# Side-chain replacements in a minibinder against a Vibrio DUF3024 protein

The target is the DUF3024 domain-containing protein from Vibrio sp. 10N.286.49.B3.

Target sequence: MMITNIRHNRLMKLADDLCINRNQNHPVELGKSLFEPYPEGVEFLKAHYLLDSVHSEYTKPIARLVHDIVDETWLLWFVDEKEEWVVYPYLNQPASLEVLLTEIKYDPQGLIWG

Starting binder sequence: SERFLRILRRIRRRLMRVYDEERERRRRAGGDDDEDRRYFDVLDRSIERAFEDQLRFYARRFGIDPERYIRRLRELFRELPLRDAFYFFFYDQ

Modelled complex:
Amino acid sequence: MMITNIRHNRLMKLADDLCINRNQNHPVELGKSLFEPYPEGVEFLKAHYLLDSVHSEYTKPIARLVHDIVDETWLLWFVDEKEEWVVYPYLNQPASLEVLLTEIKYDPQGLIWG
Amino acid sequence: SERFLRILRRIRRRLMRVYDEERERRRRAGGDDDEDRRYFDVLDRSIERAFEDQLRFYARRFGIDPERYIRRLRELFRELPLRDAFYFFFYDQ
Repeated sequence: MMITNIRHNRLMKLADDLCINRNQNHPVELGKSLFEPYPEGVEFLKAHYLLDSVHSEYTKPIARLVHDIVDETWLLWFVDEKEEWVVYPYLNQPASLEVLLTEIKYDPQGLIWG
Repeated sequence: SERFLRILRRIRRRLMRVYDEERERRRRAGGDDDEDRRYFDVLDRSIERAFEDQLRFYARRFGIDPERYIRRLRELFRELPLRDAFYFFFYDQ
């Protein structure tokens, strides 16, 4: 319980830093980077302003980092062209959190944020 | 629906403004031609994805089958990015 809470809070801080950095460096018209807690991990979302309402934004989930407590490893999921959640093909084995966060941050394949 | 088309026209216009502003910024800076080509290839794909994602969102919101609509545009304008196919479909009617 306490160790899980410490890991959770650290993950949320890292996700927040990632989204802040991306939002400083990308036009809002391409989608704003957000994150939310997800079971055993974090979910990343892209947000756009609603253009047919006075309400602010709609979101689309685009990636999930999921922790395996038994193996102490992480797996990255993304949304494929069929709108289905699948394991990220370029890092399709459990990896360290740092490696996966770097892939999400820079999105070198253009498969996560677009 | 007229609202769907009007919204997508606004979206395309906003995305093309991003492209135009970035082109102007890079022209001012006098960047390397090969680096600029790579950069604008990436930007073009990002703009296309952003247009497509928002087209799907608003199509669903207005009760339009997004995949059928996209397929139709691609059949009519095979050699164009979706945002340009939409432009010609919208303005040639």

All structures and outcomes here are computed predictions, not laboratory measurements.

## Step 1: Ala50 to Thr

Q: What does Ala50 to Thr, in helix 2, do to the starting binder?

A: Predicted affinity rises sharply, and this becomes the running best. Ala50 rested against target Leu30, whereas Thr50 hydrogen-bonds to target Lys46. Binder Arg14 also gains hydrogen bonds to the backbone of target Tyr49 and Leu50. These gains apparently outweigh the loss of binder Ser46's contacts and of binder Asp53's salt bridge to target Lys46.

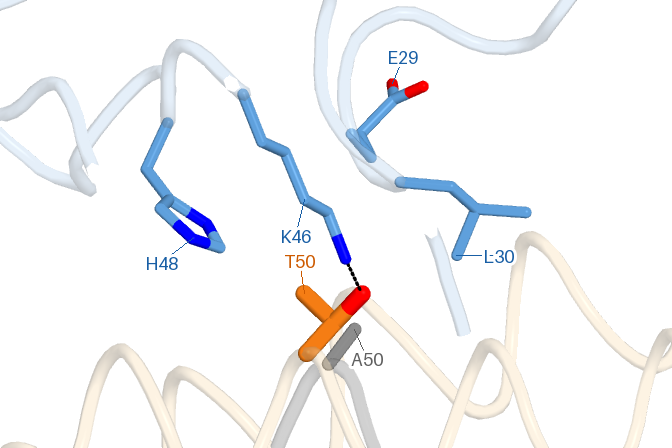
Ala50 to Thr, with the old side chain gray, the new one orange, and target Glu29, Leu30, Lys46 and His48 blue. Each close-up shows one of several predicted models, with close polar atoms joined by dashes; a bond that most other predictions lack is treated as absent in the text.

## Step 2: Arg14 to Gln, Thr50 to Ser, Tyr58 to Ala

Q: How does the binder fare with three smaller side chains across helices 1 and 2?

A: Predicted affinity is far lower, and the binder cannot be placed reliably. Gln14 lacks the charge and reach of the arginine that bonded to the target backbone, Ser50 keeps a hydroxyl but loses a methyl group, and Ala58 drops the ring that lay against target Leu50. Any of these could contribute.

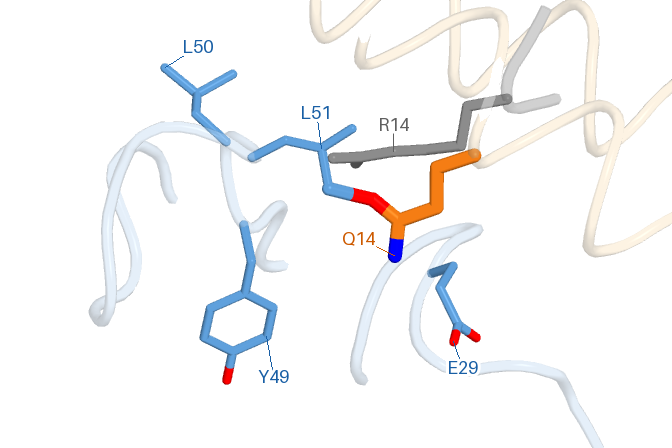
Arg14 to Gln, with target Glu29, Tyr49, Leu50 and Leu51.

## Step 3: Glu22 to Asn, Arg56 to Glu, Tyr58 to Gln

Q: What follows from one replacement in helix 1 and two in helix 2?

A: They are predicted to impair binding severely, leaving no dependable bound structure. Binder Glu22 had touched target Pro27, and binder Tyr58 target Leu50. Binder Arg56 had a salt bridge with target Glu83, so reversing its charge may create repulsion, though that effect is not isolated.

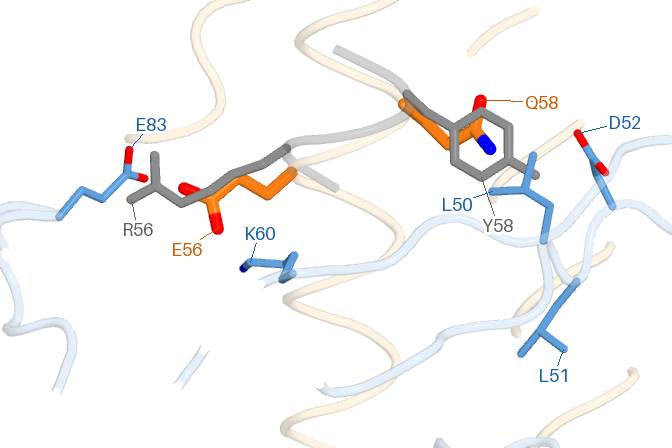
Tyr58 to Gln and Arg56 to Glu, with target Leu50, Leu51, Asp52, Lys60 and Glu83.

## Step 4: Arg45 to Gln, Gln54 to Lys, Arg74 to Phe

Q: How does this redistribution of charge on helices 2 and 3 turn out?

A: Predicted affinity falls steeply, and the binder's position becomes uncertain. Both arginines only grazed the target, while Gln54 sat against target His48. A lysine there may be hard to accommodate, since burying a charge is costly without an acidic partner.

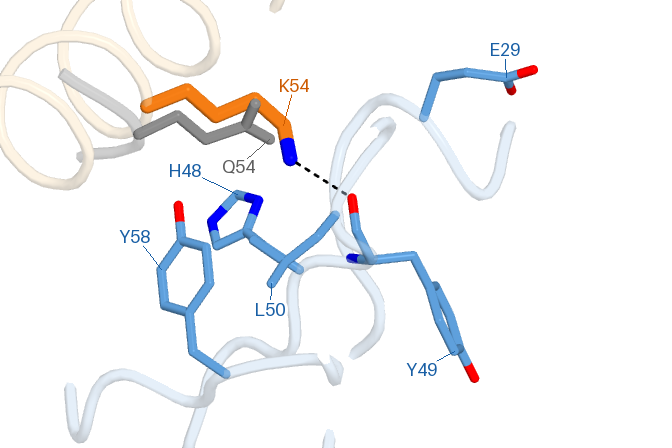
Gln54 to Lys, with target Glu29, His48, Tyr49, Leu50 and Tyr58.

## Step 5: Glu22 to Asp, Leu43 to Gly, Arg74 to Gln

Q: What happens when helices 1, 2 and 3 each take a smaller residue?

A: The combination is predicted to destabilize the complex greatly. The binder shifts, and none of the new residues holds a lasting contact. Position 22 leaves target Pro27, and hydrogen bonds to target Lys46, His48 and Leu50 disappear. Leu43 only brushed target Leu30, but glycine could loosen helix 2.

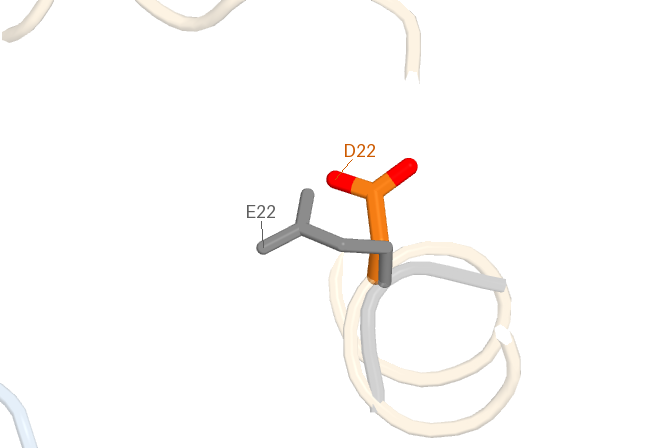
Glu22 to Asp, with the old binder laid onto the new pose and no target residue near enough to draw.

## Step 6: Phe57 to His

Q: What is the effect of Phe57 to His, in helix 2?

A: Predicted affinity is lower. Phe57 contacted target Leu50 and Tyr58, and His57 keeps only the tyrosine. Binder Gln54 gains a hydrogen bond to the backbone of target Tyr49, but binder Arg14 loses its backbone bonds. The smaller, more polar ring probably suits this hydrophobic patch less well.

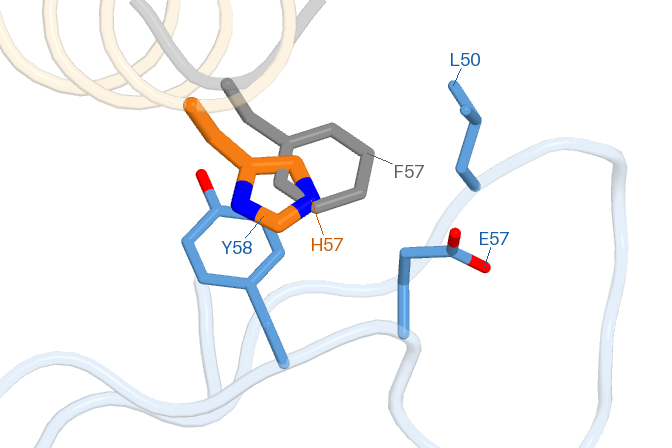
Phe57 to His, with target Leu50, Glu57 and Tyr58.

## Step 7: Ile11 to Glu, Arg56 to Glu, Tyr58 to Asn

Q: How do two acids and an amide perform at these sites on helices 1 and 2?

A: Predicted affinity falls a long way, and no trustworthy pose emerges. Binder Ile11 and Tyr58 had covered target Leu51 and Leu50, nonpolar side chains that offer glutamate and asparagine little. The arginine that paired with target Glu83 is also gone, so several causes are plausible.

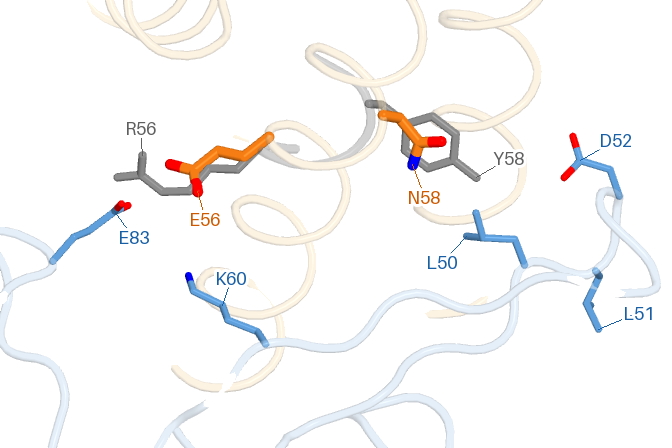
Arg56 to Glu and Tyr58 to Asn, with target Leu50, Leu51, Asp52, Lys60 and Glu83.

## Step 8: Ile47 to Val, Arg49 to Ser, Gln54 to Gly

Q: What comes of trimming three side chains on helix 2?

A: Predicted affinity is higher, and all three replacements join the running best. Val47 draws back from target Leu30. Ser49 still meets target Gly114 but lacks arginine's bond to the backbone of target Gly110, and Gly54 gives up target His48. Meanwhile, binder Ile11 and Arg14 gain contact with target Leu50. Less bulk on helix 2 may let helix 1 settle closer, though no single replacement can be credited.

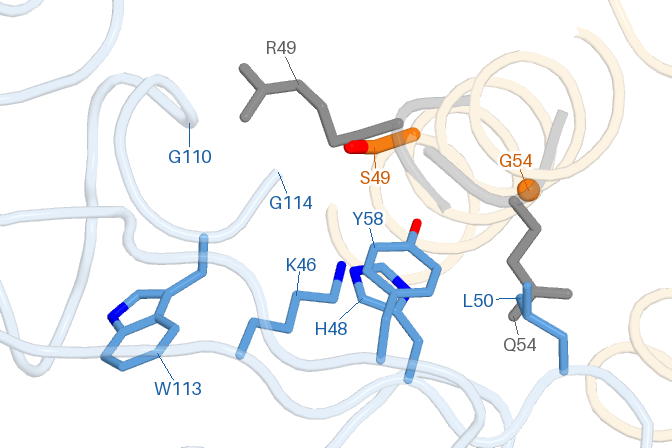
Arg49 to Ser and Gln54 to Gly, with target residues including His48, Leu50, Gly110 and Gly114.

## Step 9: Ser49 to Arg, Thr50 to Arg, Phe57 to Tyr

Q: How does helix 2 fare with two arginines and a tyrosine?

A: The set is predicted to impair binding heavily. Arg50 hydrogen-bonds to target His48 and the backbone of target Glu29, where Thr50 now made only light contact. However, binder Ile11 and Arg14 lose their packing against target Leu50, and Tyr57 loses target Glu57. Arg49 was present in earlier running bests, making the other two replacements likelier causes.

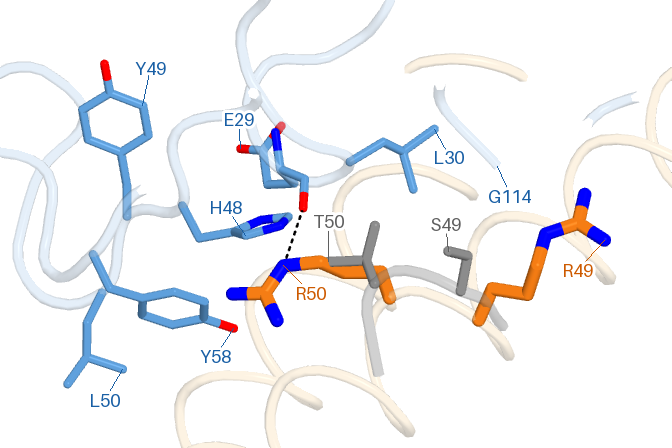
Thr50 to Arg and Ser49 to Arg, with target residues including Glu29, Leu30, His48 and Gly114.

## Step 10: Glu22 to Arg, Asp53 to Glu, Phe57 to Leu

Q: What results from a charge reversal in helix 1 and two replacements in helix 2?

A: Predicted affinity is much lower, with the binding arrangement unresolved. Asp53 had touched target His48 and formed a salt bridge with target Lys60, a geometry that the longer glutamate may not match. The other replacements could disturb packing against target Pro27, Glu57 and Tyr58.

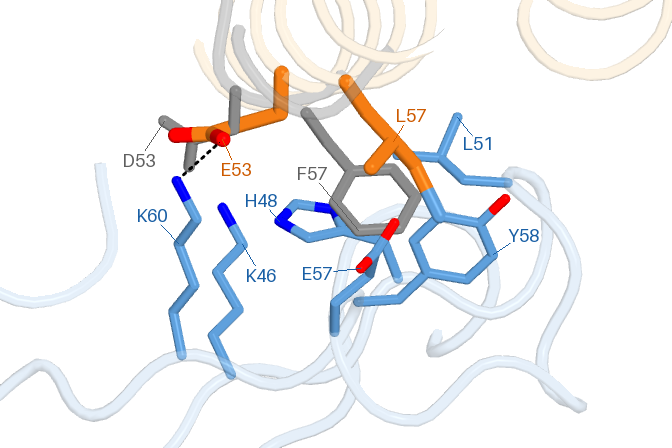
Asp53 to Glu and Phe57 to Leu, with target residues including His48, Glu57, Tyr58 and Lys60.

## Step 11: Arg60 to Thr

Q: What does Arg60 to Thr, in helix 2, do?

A: Predicted affinity is essentially unchanged, and the running best keeps arginine. Thr60 loses the salt bridge to target Glu83 and finds no stable partner. That bridge seems to contribute little, as is common when water competes for both charges.

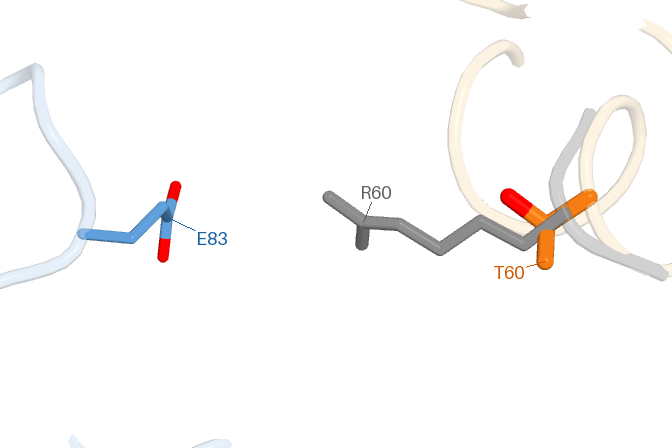
Arg60 to Thr, with target Glu83.

## Step 12: Arg14 to Thr

Q: How does Arg14 to Thr, in helix 1, affect the complex?

A: It is predicted to destabilize the complex. Arg14 lay along target Leu50, Leu51 and Asp52, hydrogen-bonding to target Ser53 and the backbone of target Tyr49 and Leu50. Thr14 touches only target Glu29 and seems too short to reach that loop. New salt bridges from binder Arg17 and Asp53 do not make up the difference.

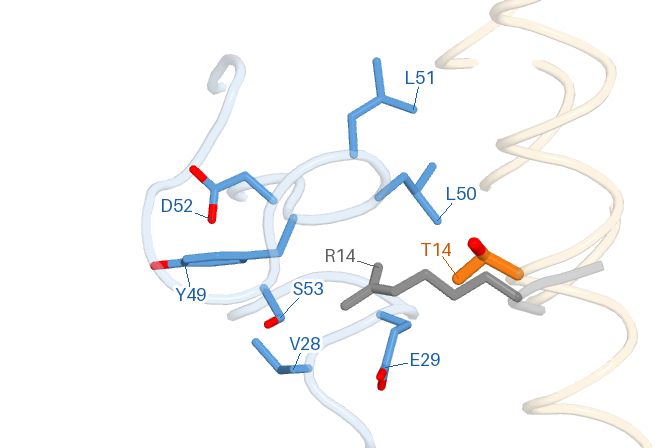
Arg14 to Thr, with target Val28, Glu29 and Tyr49 through Ser53.

## Step 13: Ile11 to Leu, Thr50 to Phe, Phe57 to Tyr

Q: What happens with leucine in helix 1 and two new rings in helix 2?

A: Predicted affinity falls markedly. Phe50 meets target Leu30, Gly31, His48 and Leu50, yet Leu11 loses target Leu50 and binder Arg14 loses its bond to target Ser53. Tyr57 trades target Glu57 for Leu50. The extra packing may come at the expense of helix 1's fit.

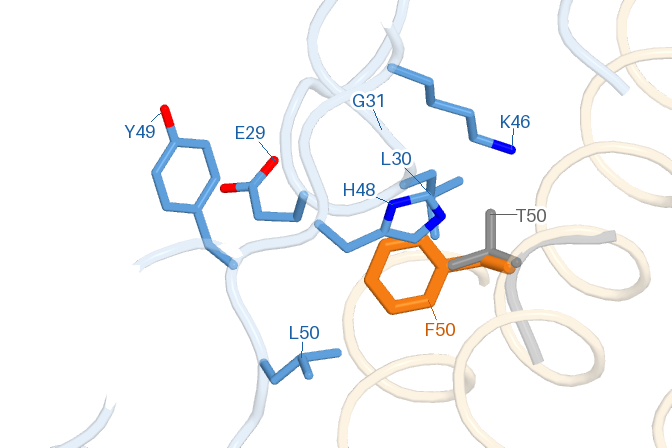
Thr50 to Phe, with target residues including Leu30, Gly31, His48 and Leu50.

## Step 14: Val47 to Gln

Q: What follows from Val47 to Gln, in helix 2?

A: It is predicted to impair binding drastically, and the binder has no well-defined placement. Val47 only skimmed target Leu30, so direct contacts do not explain the size of the effect. Since isoleucine and valine are both accommodated, a nonpolar residue here may support the binder's own packing.

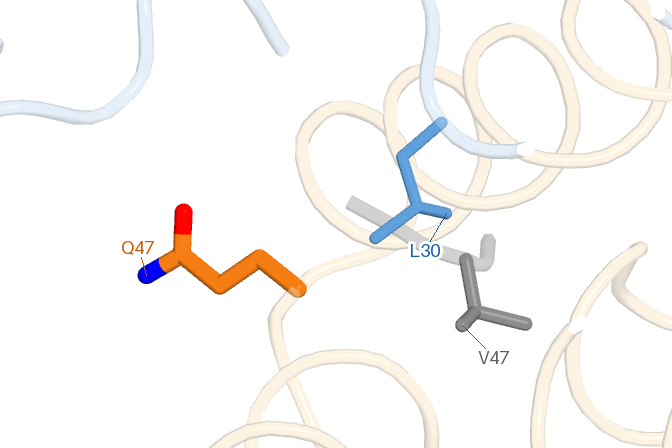
Val47 to Gln, with the variant laid onto the earlier design's pose beside target Leu30.

## Step 15: Glu2 to Arg, Val42 to Arg, Asp92 to Glu

Q: How do these replacements in helices 1, 2 and 4 turn out?

A: They are predicted to improve binding, and all three enter the running best. Val42 had no regular target partner, but Arg42 hydrogen-bonds to the backbone of target Tyr106 and Asp107. Binder Arg14 gains a salt bridge with target Glu29, and binder Asp53 a hydrogen bond to target His48. Positions 2 and 92 remain without steady contacts, so Arg42's long reach is a plausible but unproven explanation.

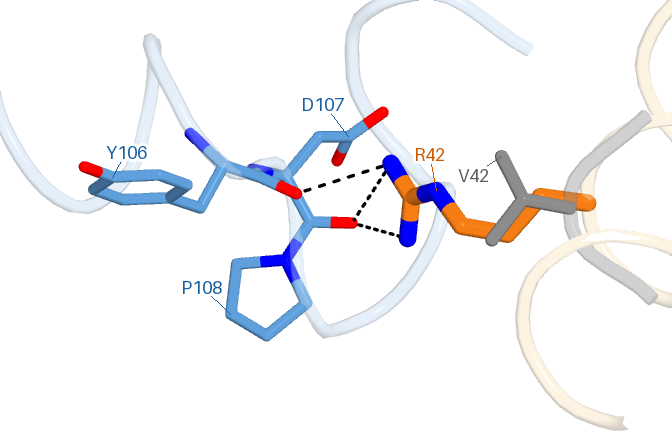
Val42 to Arg, with target Tyr106, Asp107 and Pro108.

## Step 16: Arg14 to Met, Glu22 to Val, Phe57 to Leu

Q: What do three nonpolar replacements across helices 1 and 2 bring?

A: Predicted affinity is far lower. Val22 and Leu57 retain their predecessors' target partners, but Met14 keeps only target Leu50. Methionine cannot supply arginine's salt bridge or hydrogen bonds, which probably accounts for part of the decline. Binder Thr50 also loses a hydrogen bond to target Lys46.

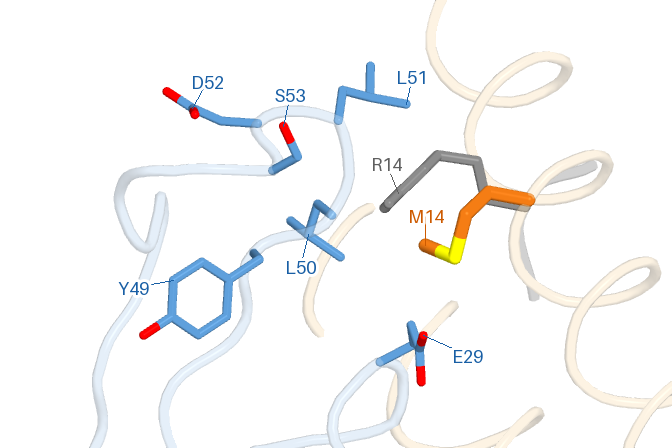
Arg14 to Met, with target Glu29 and Tyr49 through Ser53.

## Step 17: Leu80 to Arg

Q: What is the effect of Leu80 to Arg, in a binder loop?

A: Predicted affinity falls. Neither side chain consistently touches the target, although binder Asp53 loses its hydrogen bond to target His48. The effect appears indirect, and the contacts do not reveal how it arises.

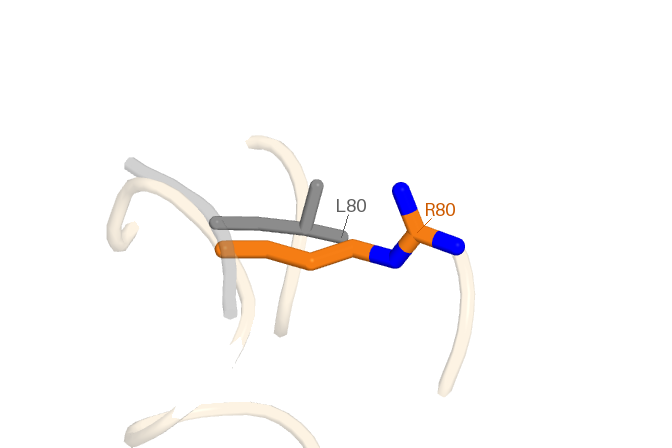
Leu80 to Arg, with no target residue near enough to draw.

## Step 18: Ile11 to Leu

Q: How does Ile11 to Leu, in helix 1, fare alone?

A: It is predicted to destabilize the complex strongly. Leu11 still contacts target Leu50 and Leu51, but binder Arg14 rearranges, gaining a backbone bond to target Leu51 while losing the one to target Tyr49 and its packing against target Leu50 and Asp52. Isoleucine's branching may set the fit that Arg14 needs.

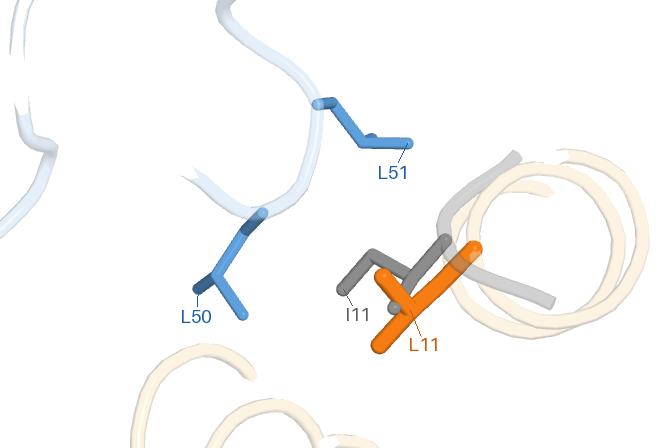
Ile11 to Leu, with target Leu50 and Leu51.

## The final design

The best design overall comes from step 15, with predicted affinity far higher than at the start and a confidently modelled interface. It carries Glu2 to Arg, Val42 to Arg, Ile47 to Val, Arg49 to Ser, Ala50 to Thr, Gln54 to Gly and Asp92 to Glu.

Final binder sequence: SRRFLRILRRIRRRLMRVYDEERERRRRAGGDDDEDRRYFDRLDRSVESTFEDGLRFYARRFGIDPERYIRRLRELFRELPLRDAFYFFFYEQ

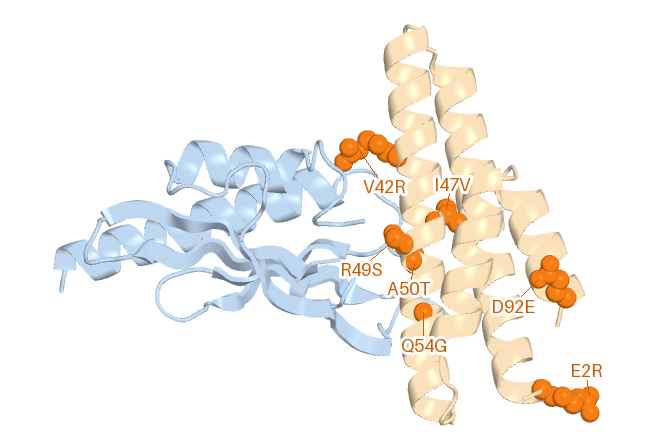
The final complex, with the target pale blue, the binder pale orange, and side chains that differ from the start as orange spheres.

## What this target wants from a binder

The predictions favor a close fit to the target loop from Tyr49 to Ser53. Binder Arg14 supplies hydrogen bonds to that loop and a charge for target Glu29, while binder Ile11 covers the loop's leucines, assisted by binder Ile7, Arg10 and Tyr58. Binder Val18 and Glu22 extend the interface to target Pro27.

On helix 2, they favor a compact hydroxyl-bearing Thr50 facing target Lys46, an acidic Asp53 by target His48 and Lys60, and a nonpolar Phe57 against target Tyr58. Small residues at binder positions 49 and 54 and arginine at 42 are also favored, though only as parts of combinations.

The predictions argue against shorter or neutral residues at binder position 14, even leucine at 11, glutamine at 47, histidine at 57 and arginine at 80. Bulky residues at 50, tried only in combinations, also look best avoided: their added contacts come with losses at binder Ile11 and Arg14.